Designing a nanobody against a viral 5' nucleotidase

A surface that mixes hydrophobic side chains, charges of both signs and exposed backbone poses several problems at once. A binder must cover the nonpolar patches, complement the charges and replace the hydrogen bonds that buried polar groups would otherwise make with water. Here that surface belongs to a 5' nucleotidase from a viral metagenome, and the binder is a nanobody (VHH).

Target sequence: MLVEVLPEMTIVMPKIDDLFSKDKWLKRICIDIDGCLCEYNFPKIVRDFFGVDLSAQAIFAYDLADVLGVAPSLINTMFKEQVYGKPNFVEGAIATLKEWESNGYELVIYSNRVKYMGYKGLARWLVDWQIPFSGIDEGQSEYDVHIDDSPSKLMATDSKLKLLFRQPWNTRCVNITGKLRRVRSWEEIRDVCSLLDA

Starting nanobody: EVQLLESGGGLVQPGGSLRLSCAASGFRVEGFTMSWVRQAPGKGPEWVSGIDPVDGTKYYADSVKGRFTISRDNSKNTLYLQMNSLRAEDTAVYYCARHRTVGTFFRFDYRGQGTLVTVSS

Structure prediction before any mutation:
Amino acid sequence: MLVEVLPEMTIVMPKIDDLFSKDKWLKRICIDIDGCLCEYNFPKIVRDFFGVDLSAQAIFAYDLADVLGVAPSLINTMFKEQVYGKPNFVEGAIATLKEWESNGYELVIYSNRVKYMGYKGLARWLVDWQIPFSGIDEGQSEYDVHIDDSPSKLMATDSKLKLLFRQPWNTRCVNITGKLRRVRSWEEIRDVCSLLDA
Amino acid sequence: EVQLLESGGGLVQPGGSLRLSCAASGFRVEGFTMSWVRQAPGKGPEWVSGIDPVDGTKYYADSVKGRFTISRDNSKNTLYLQMNSLRAEDTAVYYCARHRTVGTFFRFDYRGQGTLVTVSS
């Protein structure tokens, strides 16, 4: 025999957790901007801004301010004027991020741009260019995948898979921990990440 | 590991003030959209206030505008809710929450354990 139950005892009031996604993040992705989402012809940028011909390797191998004999603040000005304000998105990058967002992936931006633009400036830039993201961070969490053009940043994060986006300045990337893989395109990134879903 | 820890709740008289704190670890509070959400006894959850990374824009529910102020201290990685002119209807467990996406939706992914605020004579 069912005992008579008061209405408020049988009604489950909404709980705070009902506001949260019922699904865990399917993947947690740590993503760089420059050299991954965006590419630039840095030799041309340096030549146009400073009038000096340097190879891409030289630009990234040495302290550019020292090589050019200029104040570091002038290098920062070049980046602000010629790089951050004029994005050249890699084919398929933004479309992939939009698809990943819709599939429940956490998209954490880890970029040296924070040093120049601050969190507010970078967040504004990402929104203005309609780049989906979960947040901006310093690479301090655990990730399923980290996508970056910098081998040192890739090795510094706690990530299960490290995707090195091929660029002229990382052609001699060392090592391999069994977790690092070089990729040339966002099509390759999608292929590799799809295998993780299997 | 992402963690959020609320504190500062307690018993206060109507018209009084409290300041809630939310210590975050595992992520930078200034890089994510953050909110305070509350749930009064016997009622559903209610969004109270939010702050996002874009320009540090602050948002408030109509029920708390002019009385509550959201803020953060990035050096302490901590979110705050200053509550003034408290009313009996402000009695609730208050939660610090992180949103899933900056600038698009008010969906959440992480919260703390909550801190109880009781406004009573």
């Amino acid at each position: 025999m069912l005992v008579e139950v008061l209405p408020e005892m049988t009604i489950v009031m909404p709980k705070i957790d009902d506001l949260f996604s019922k699904d865990k993040w399917l993947k947690r992705i740590c993503i760089d901007i420059d050299g991954c989402l965006c590419e630039y012809n840095f030799p041309k940028i340096v030549r146009d801004f400073f009038g000096v011909d340097l190879s891409a390797q030289a630009i990234f191998a040495y302290d550019l301010a020292d090589v050019l004999g200029v104040a570091p603040s002038l290098i920062n000005t070049m980046f602000k004027e010629q790089v951050y304000g004029k994005p050249n998105f890699v084919e398929g990058a933004i479309a992939t991020l939009k698809e990943w967002e819709s599939n429940g992936y956490e998209l954490v931006i880890y970029s040296n741009r924070v040093k120049y633009m601050g969190y507010k400036g970078l967040a504004r830039w990402l929104v203005d260019w309609q780049i989906p993201f979960s947040g901006i961070d310093e690479g301090q969490s655990e990730y399923d995948v980290h996508i970056d053009d910098s081998p040192s940043k890739l090795m510094a994060t706690d990530s299960k898979l490290k995707l090195l986006f091929r660029q002229p300045w990382n052609t001699r990337c060392v090592n391999i921990t069994g977790k690092l893989r070089r990729v040339r395109s966002w099509e390759e990134i999608r292929d590799v990440c799809s295998l993780l879903d299997a | 590991e992402v963690q959020l820890l609320e504190s500062g709740g307690g018993l206060v008289q109507p018209g009084g003030s409290l300041r809630l704190s939310c210590a975050a670890s595992g992520f930078r509070v200034e890089g994510f959209t953050m909110s305070w959400v509350r749930q009064a006894p016997g009622k559903g959850p209610e969004w109270v206030s939010g702050i996002d990374p874009v320009d540090g824009t602050k948002y408030y529910a109509d029920s708390v505008k002019g009385r509550f102020t959201i803020s953060r201290d990035n050096s302490k990685n901590t979110l705050y809710l200053q509550m003034n002119s408290l009313r009996a209807e402000d009695t609730a467990v208050y939660y610090c929450a992180r949103h899933r996406t900056v600038g698009t939706f008010f969906r959440f992914d992480y919260r703390g354990q909550g801190t109880l605020v009781t406004v009573s004579s």

All structures and outcomes described here are computed predictions, and none has been checked by experiment. Numbering is sequential along each chain and follows no antibody scheme. Each candidate is made from, and compared with, the best design so far, called the parent.

1. Assuming the binder acquires Y110R, the complex is predicted to be far less stable. In the parent, Y110 of CDR3 only grazes target F20, W25 and R28. With arginine there, the nanobody cannot be placed reliably, so there are no new contacts to interpret. A positive charge may be unwelcome near target R28, or the tyrosine ring may support the shape of CDR3. The starting design remains the parent.

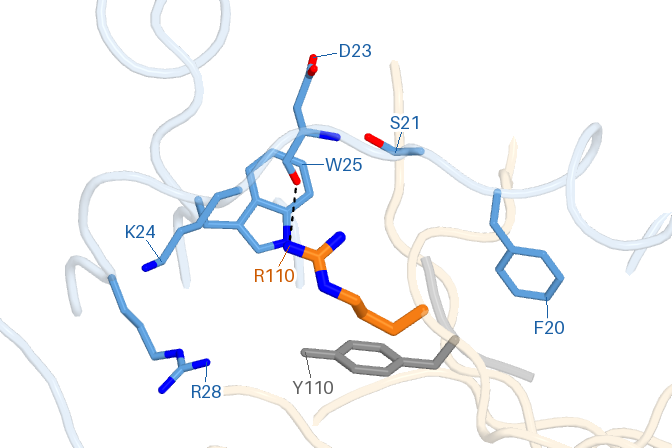
Y110R near target F20, S21, D23, K24, W25 and R28, with the old side chain gray, the new one orange and target residues blue. Here and below, any dashes link polar atoms that lie close in one sampled model; the text follows the consensus of the predictions, so the two can differ.

2. Due to R100F, the modelled interaction is severely undermined. R100 in CDR3 hydrogen-bonds to target S21, rests against S21 and W25, and uses its backbone to bond to S134. The candidate has no dependable bound arrangement. Phenylalanine offers a nonpolar face but no side-chain hydrogen bond, which suggests that arginine's polar tip or flexible reach matters here. R100 stays.

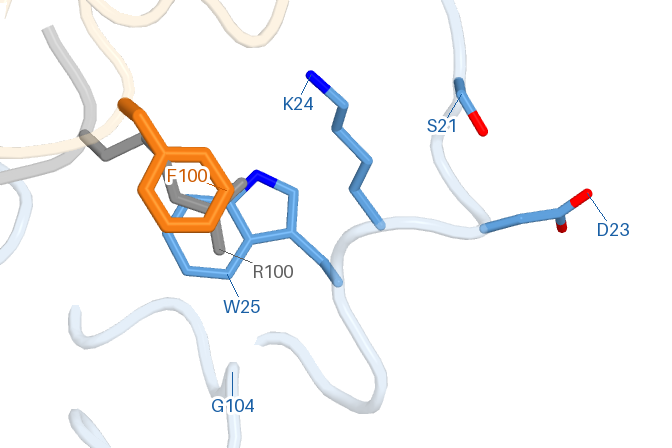
R100F with target S21, D23, K24, W25 and G104.

3. P53E and D109L, applied together, yield a binder predicted to be looser. In CDR2, P53 lies against target A123, whereas E53 contacts target F133. In CDR3, D109 touches and hydrogen-bonds to target W25, whereas L109 only brushes target F20. Binder R100 gains contact and a hydrogen bond with target G104 but stops resting on S21. Binder D55 also loses its salt bridge to target R124, and binder F108 its contact with target L19. These losses may outweigh the gains, but neither substitution can be blamed alone. Both are dropped.

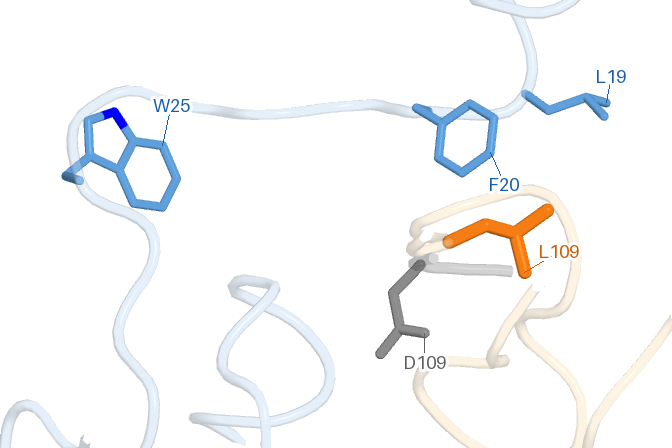
D109L with target L19, F20 and W25.

4. The V54Y candidate shows greatly reduced predicted binding. V54 in CDR2 sits against A123 and R124 on a target helix, and with tyrosine no trustworthy complex emerges. A likely reading is that the space beside this helix fits a compact side chain and cannot take a long aromatic one. The parent keeps valine.

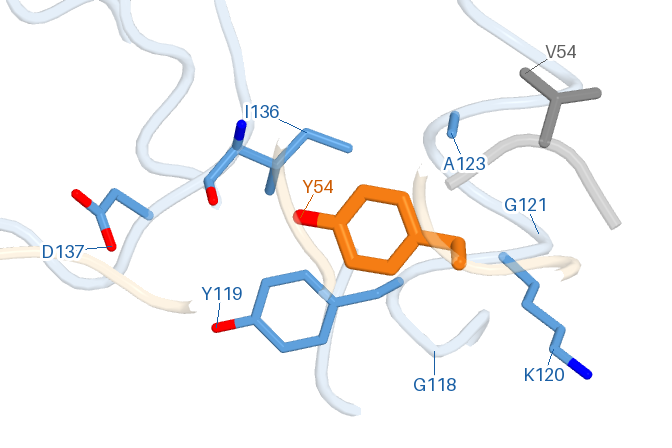
V54Y laid onto the parent's pose, with target G118, Y119, K120, G121, A123, I136 and D137.

5. If the binder takes on G31N, the complex is expected to be much less stable. G31 in CDR1 forms a backbone-to-backbone hydrogen bond with target I136, while the candidate's position on the target is uncertain. Asparagine has the same backbone groups, but glycine permits close approaches and unusual backbone angles, so adding a side chain may disturb the pairing. Glycine is retained.

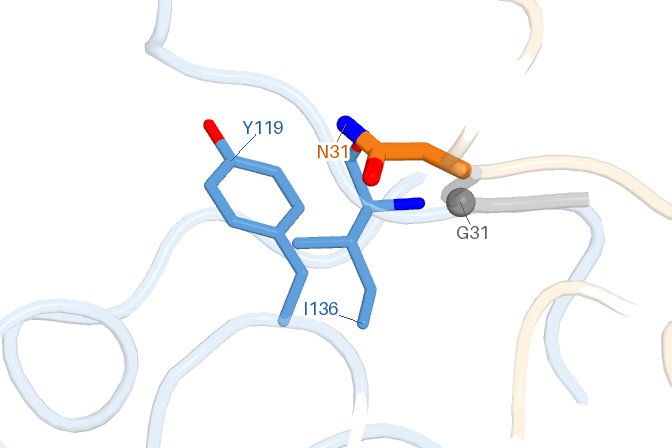
G31N with target Y119 and I136.

6. Due to E30I, the predicted interaction is reinforced. This CDR1 residue lies against target Y119 both before and after the substitution. Isoleucine plausibly suits an aromatic ring better, since it offers hydrocarbon surface without the cost of partly desolvating a carboxylate. New contacts also appear between binder R28 and target Q140, and between binder Y110 and target W25. This candidate becomes the parent.

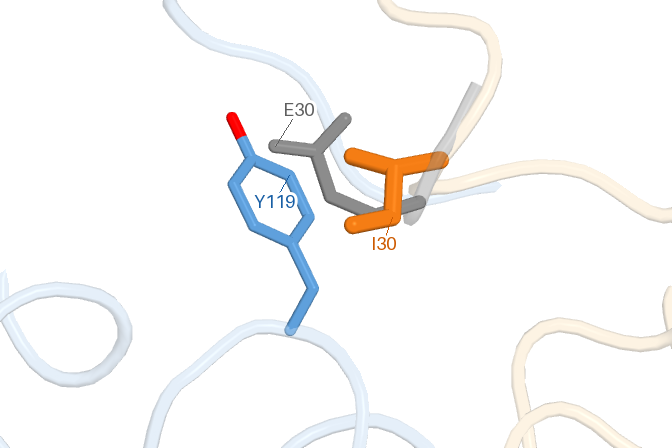
E30I with target Y119.

7. T57N and D109G, applied to the new parent, yield a binder predicted to be tighter. Position 57 in CDR2 makes no lasting contact with the target as either residue. In CDR3, glycine gives up the aspartate's hydrogen bond and packing with target W25 and only skims F20, while binder R28 loses its contact with target Q140. The contacts therefore do not explain the gain. Removing a charge or freeing the CDR3 backbone might help, but the effects of the two substitutions cannot be separated. Both are carried forward.

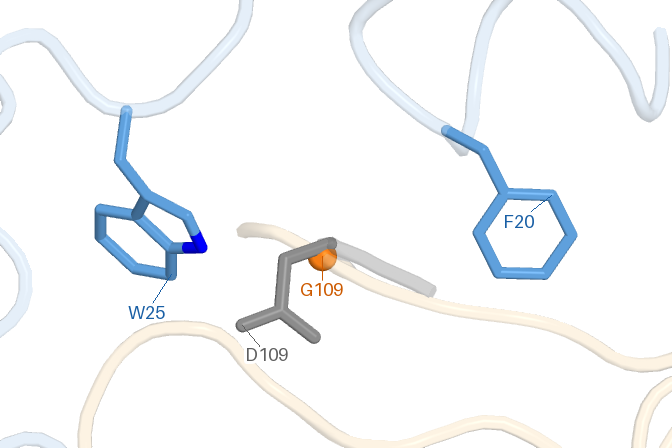
D109G with target F20 and W25.

8. The K58T candidate shows essentially unchanged predicted binding. Neither lysine nor threonine at this CDR2 position engages the target consistently, which probably explains why length and charge matter so little. The substitution is not adopted.

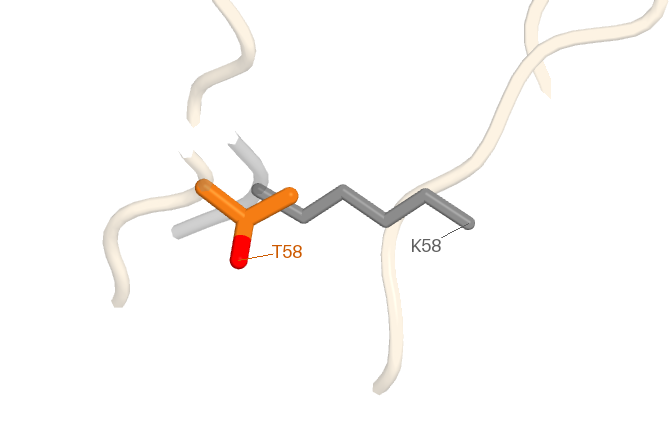
K58T, with no target residue close enough to be drawn.

9. Assuming the binder acquires F27N, the modelled complex is less stable. Both residues at this CDR1 position make only glancing contact with target D137 and Q140, and binder W47 even gains a contact with target L6. These contacts do not account for the loss. A phenylalanine here often helps seat CDR1 on the body of a nanobody, so asparagine may leave the loop less well supported. F27 is kept.

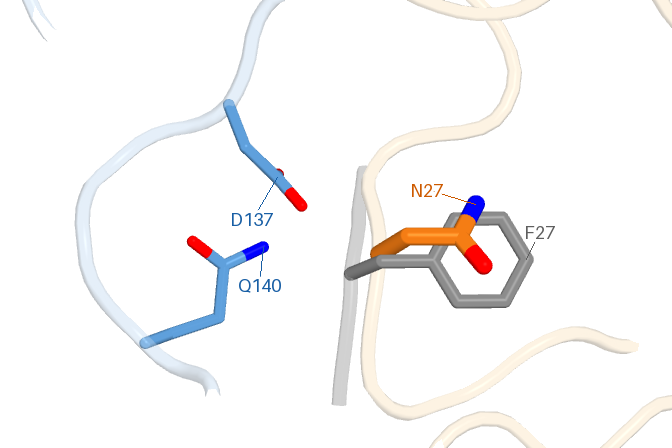
F27N with target D137 and Q140.

10. With Y59W, the predicted strength of the interaction is largely undisturbed. Y59 in CDR2 has no regular partner on the target, while the larger tryptophan reaches target L6. An added contact need not bring an advantage, and this one may be too peripheral to count for much. The parent stays as it is.

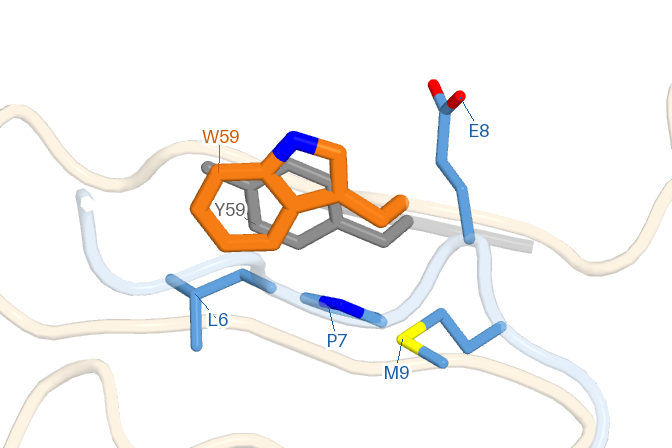
Y59W with target L6, P7, E8 and M9.

11. F32L, applied to the parent, yields a binder predicted to be far looser. F32 in CDR1 lies across target S134, G135 and D137, in the same stretch that pairs with binder G31. The leucine candidate finds no well-defined placement. Leucine preserves hydrophobicity, so the missing property may be the broad, flat ring, which can lie close to the backbone around a glycine. The substitution is discarded.

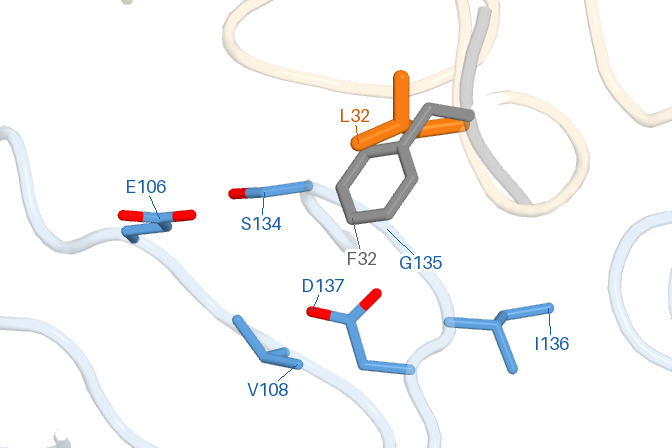
F32L with target E106, V108, S134, G135, I136 and D137.

12. The F32I candidate shows sharply reduced binding in the prediction. The ring that covers target S134, G135 and D137 is again removed, and again the binding geometry is unresolved. Two aliphatic side chains with different branching fare alike, which strengthens the inference that this position needs the size or flatness of phenylalanine. F32 remains.

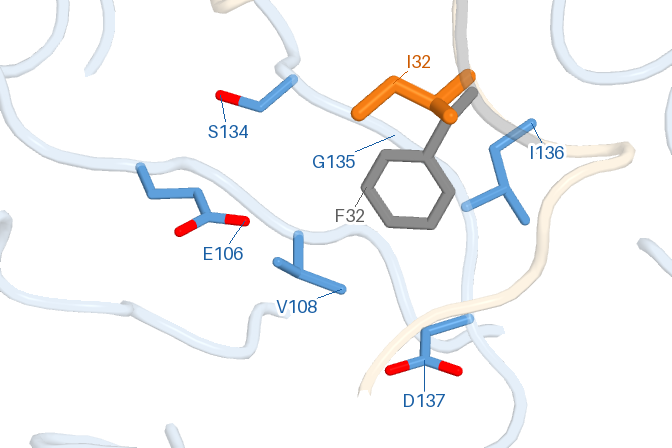
F32I with target E106, V108, S134, G135, I136 and D137.

13. Should the binder acquire R98G, the complex is expected to be far less stable. R98, at the base of CDR3, forms a salt bridge with target E106, and the glycine candidate cannot be positioned with any certainty. Loss of the charge pair is the simplest explanation, although glycine may also loosen the base of the loop. The parent keeps arginine.

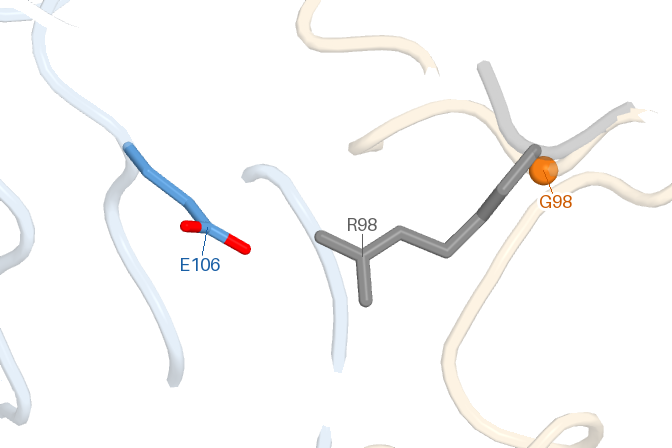
R98G laid onto the parent's pose, with target E106.

14. Due to G103S, the computed interaction is reinforced. G103 in CDR3 has no persistent target contact, whereas serine lightly meets target E101. Binder T101 loses its hydrogen bond to that glutamate, and the backbone of binder G26 gains one to target S141. The direct contact is so slight that the benefit may come from a less flexible loop or a small shift in how the nanobody sits. This candidate becomes the parent.

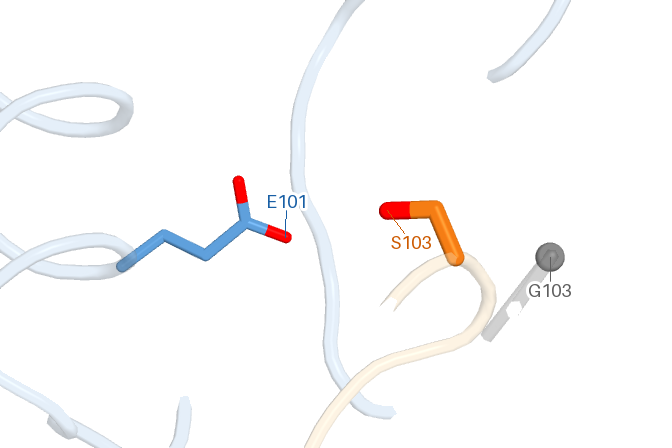
G103S with target E101.

15. P53A, applied to this parent, yields a binder predicted to be about equivalent. Alanine keeps only a faint version of the contact that the CDR2 proline makes with target A123. Binder V54 gains contact with target V127 and binder Y110 hydrogen-bonds to target R28, while binder P45 loses contact with target K15. These changes may offset one another, and the proline ring appears dispensable. The substitution is not carried forward.

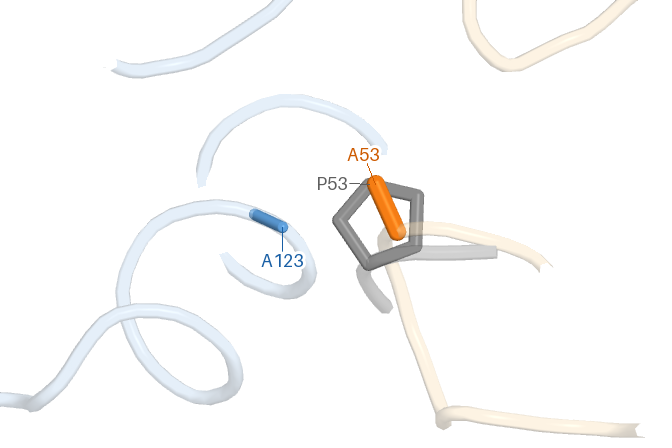
P53A with target A123.

The best design is candidate 14, which carries E30I, T57N, D109G and G103S. It is predicted to bind far better than the starting nanobody, and its interface is modelled with confidence.

Final nanobody: EVQLLESGGGLVQPGGSLRLSCAASGFRVIGFTMSWVRQAPGKGPEWVSGIDPVDGNKYYADSVKGRFTISRDNSKNTLYLQMNSLRAEDTAVYYCARHRTVSTFFRFGYRGQGTLVTVSS

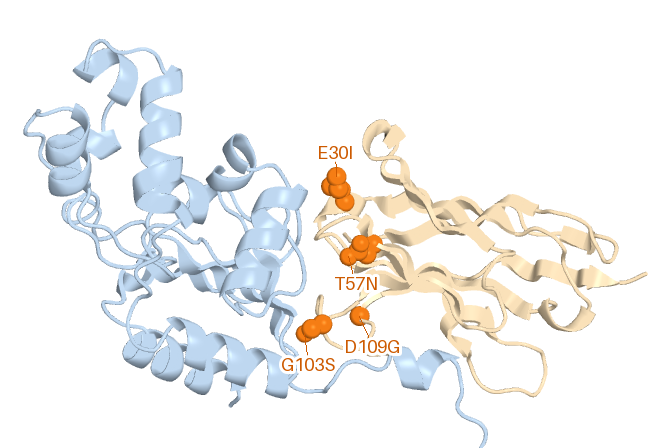
The whole final complex, with the target pale blue, the binder pale orange and the side chains that differ from the start as orange spheres.

What does this target want from a binder? In CDR1, the predictions favor a hydrophobic residue at 30 against target Y119, glycine at 31 for backbone pairing with target I136, and phenylalanine at 32 over the surrounding loop. In CDR2, they favor a compact residue at 54 against the target helix, next to the salt bridge between binder D55 and target R124. In CDR3, they favor arginine at 98 opposite target E106, arginine over phenylalanine at 100, and serine at 103. Binder Y110, which hydrogen-bonds to target E106 in the final design, is worth keeping, while G109 is supported only in combination with N57.

The modelled interface also includes a largely nonpolar patch, where binder V37, P45, Y95, A97 and F108 cover target I16, L19 and F20, bordered by a salt bridge from binder R111 to target D17. No candidate varies these positions, so their preferences are inferred from contacts alone.

The predictions argue against aromatic bulk at binder position 54, aliphatic replacements at 32, removal of the side chain at 98 and a positive charge at 110. They also warn against assuming that a residue with little target contact, such as binder F27, is free to change. Positions 53, 58 and 59 offer more latitude, accepting alanine, threonine and tryptophan respectively with little change in predicted binding.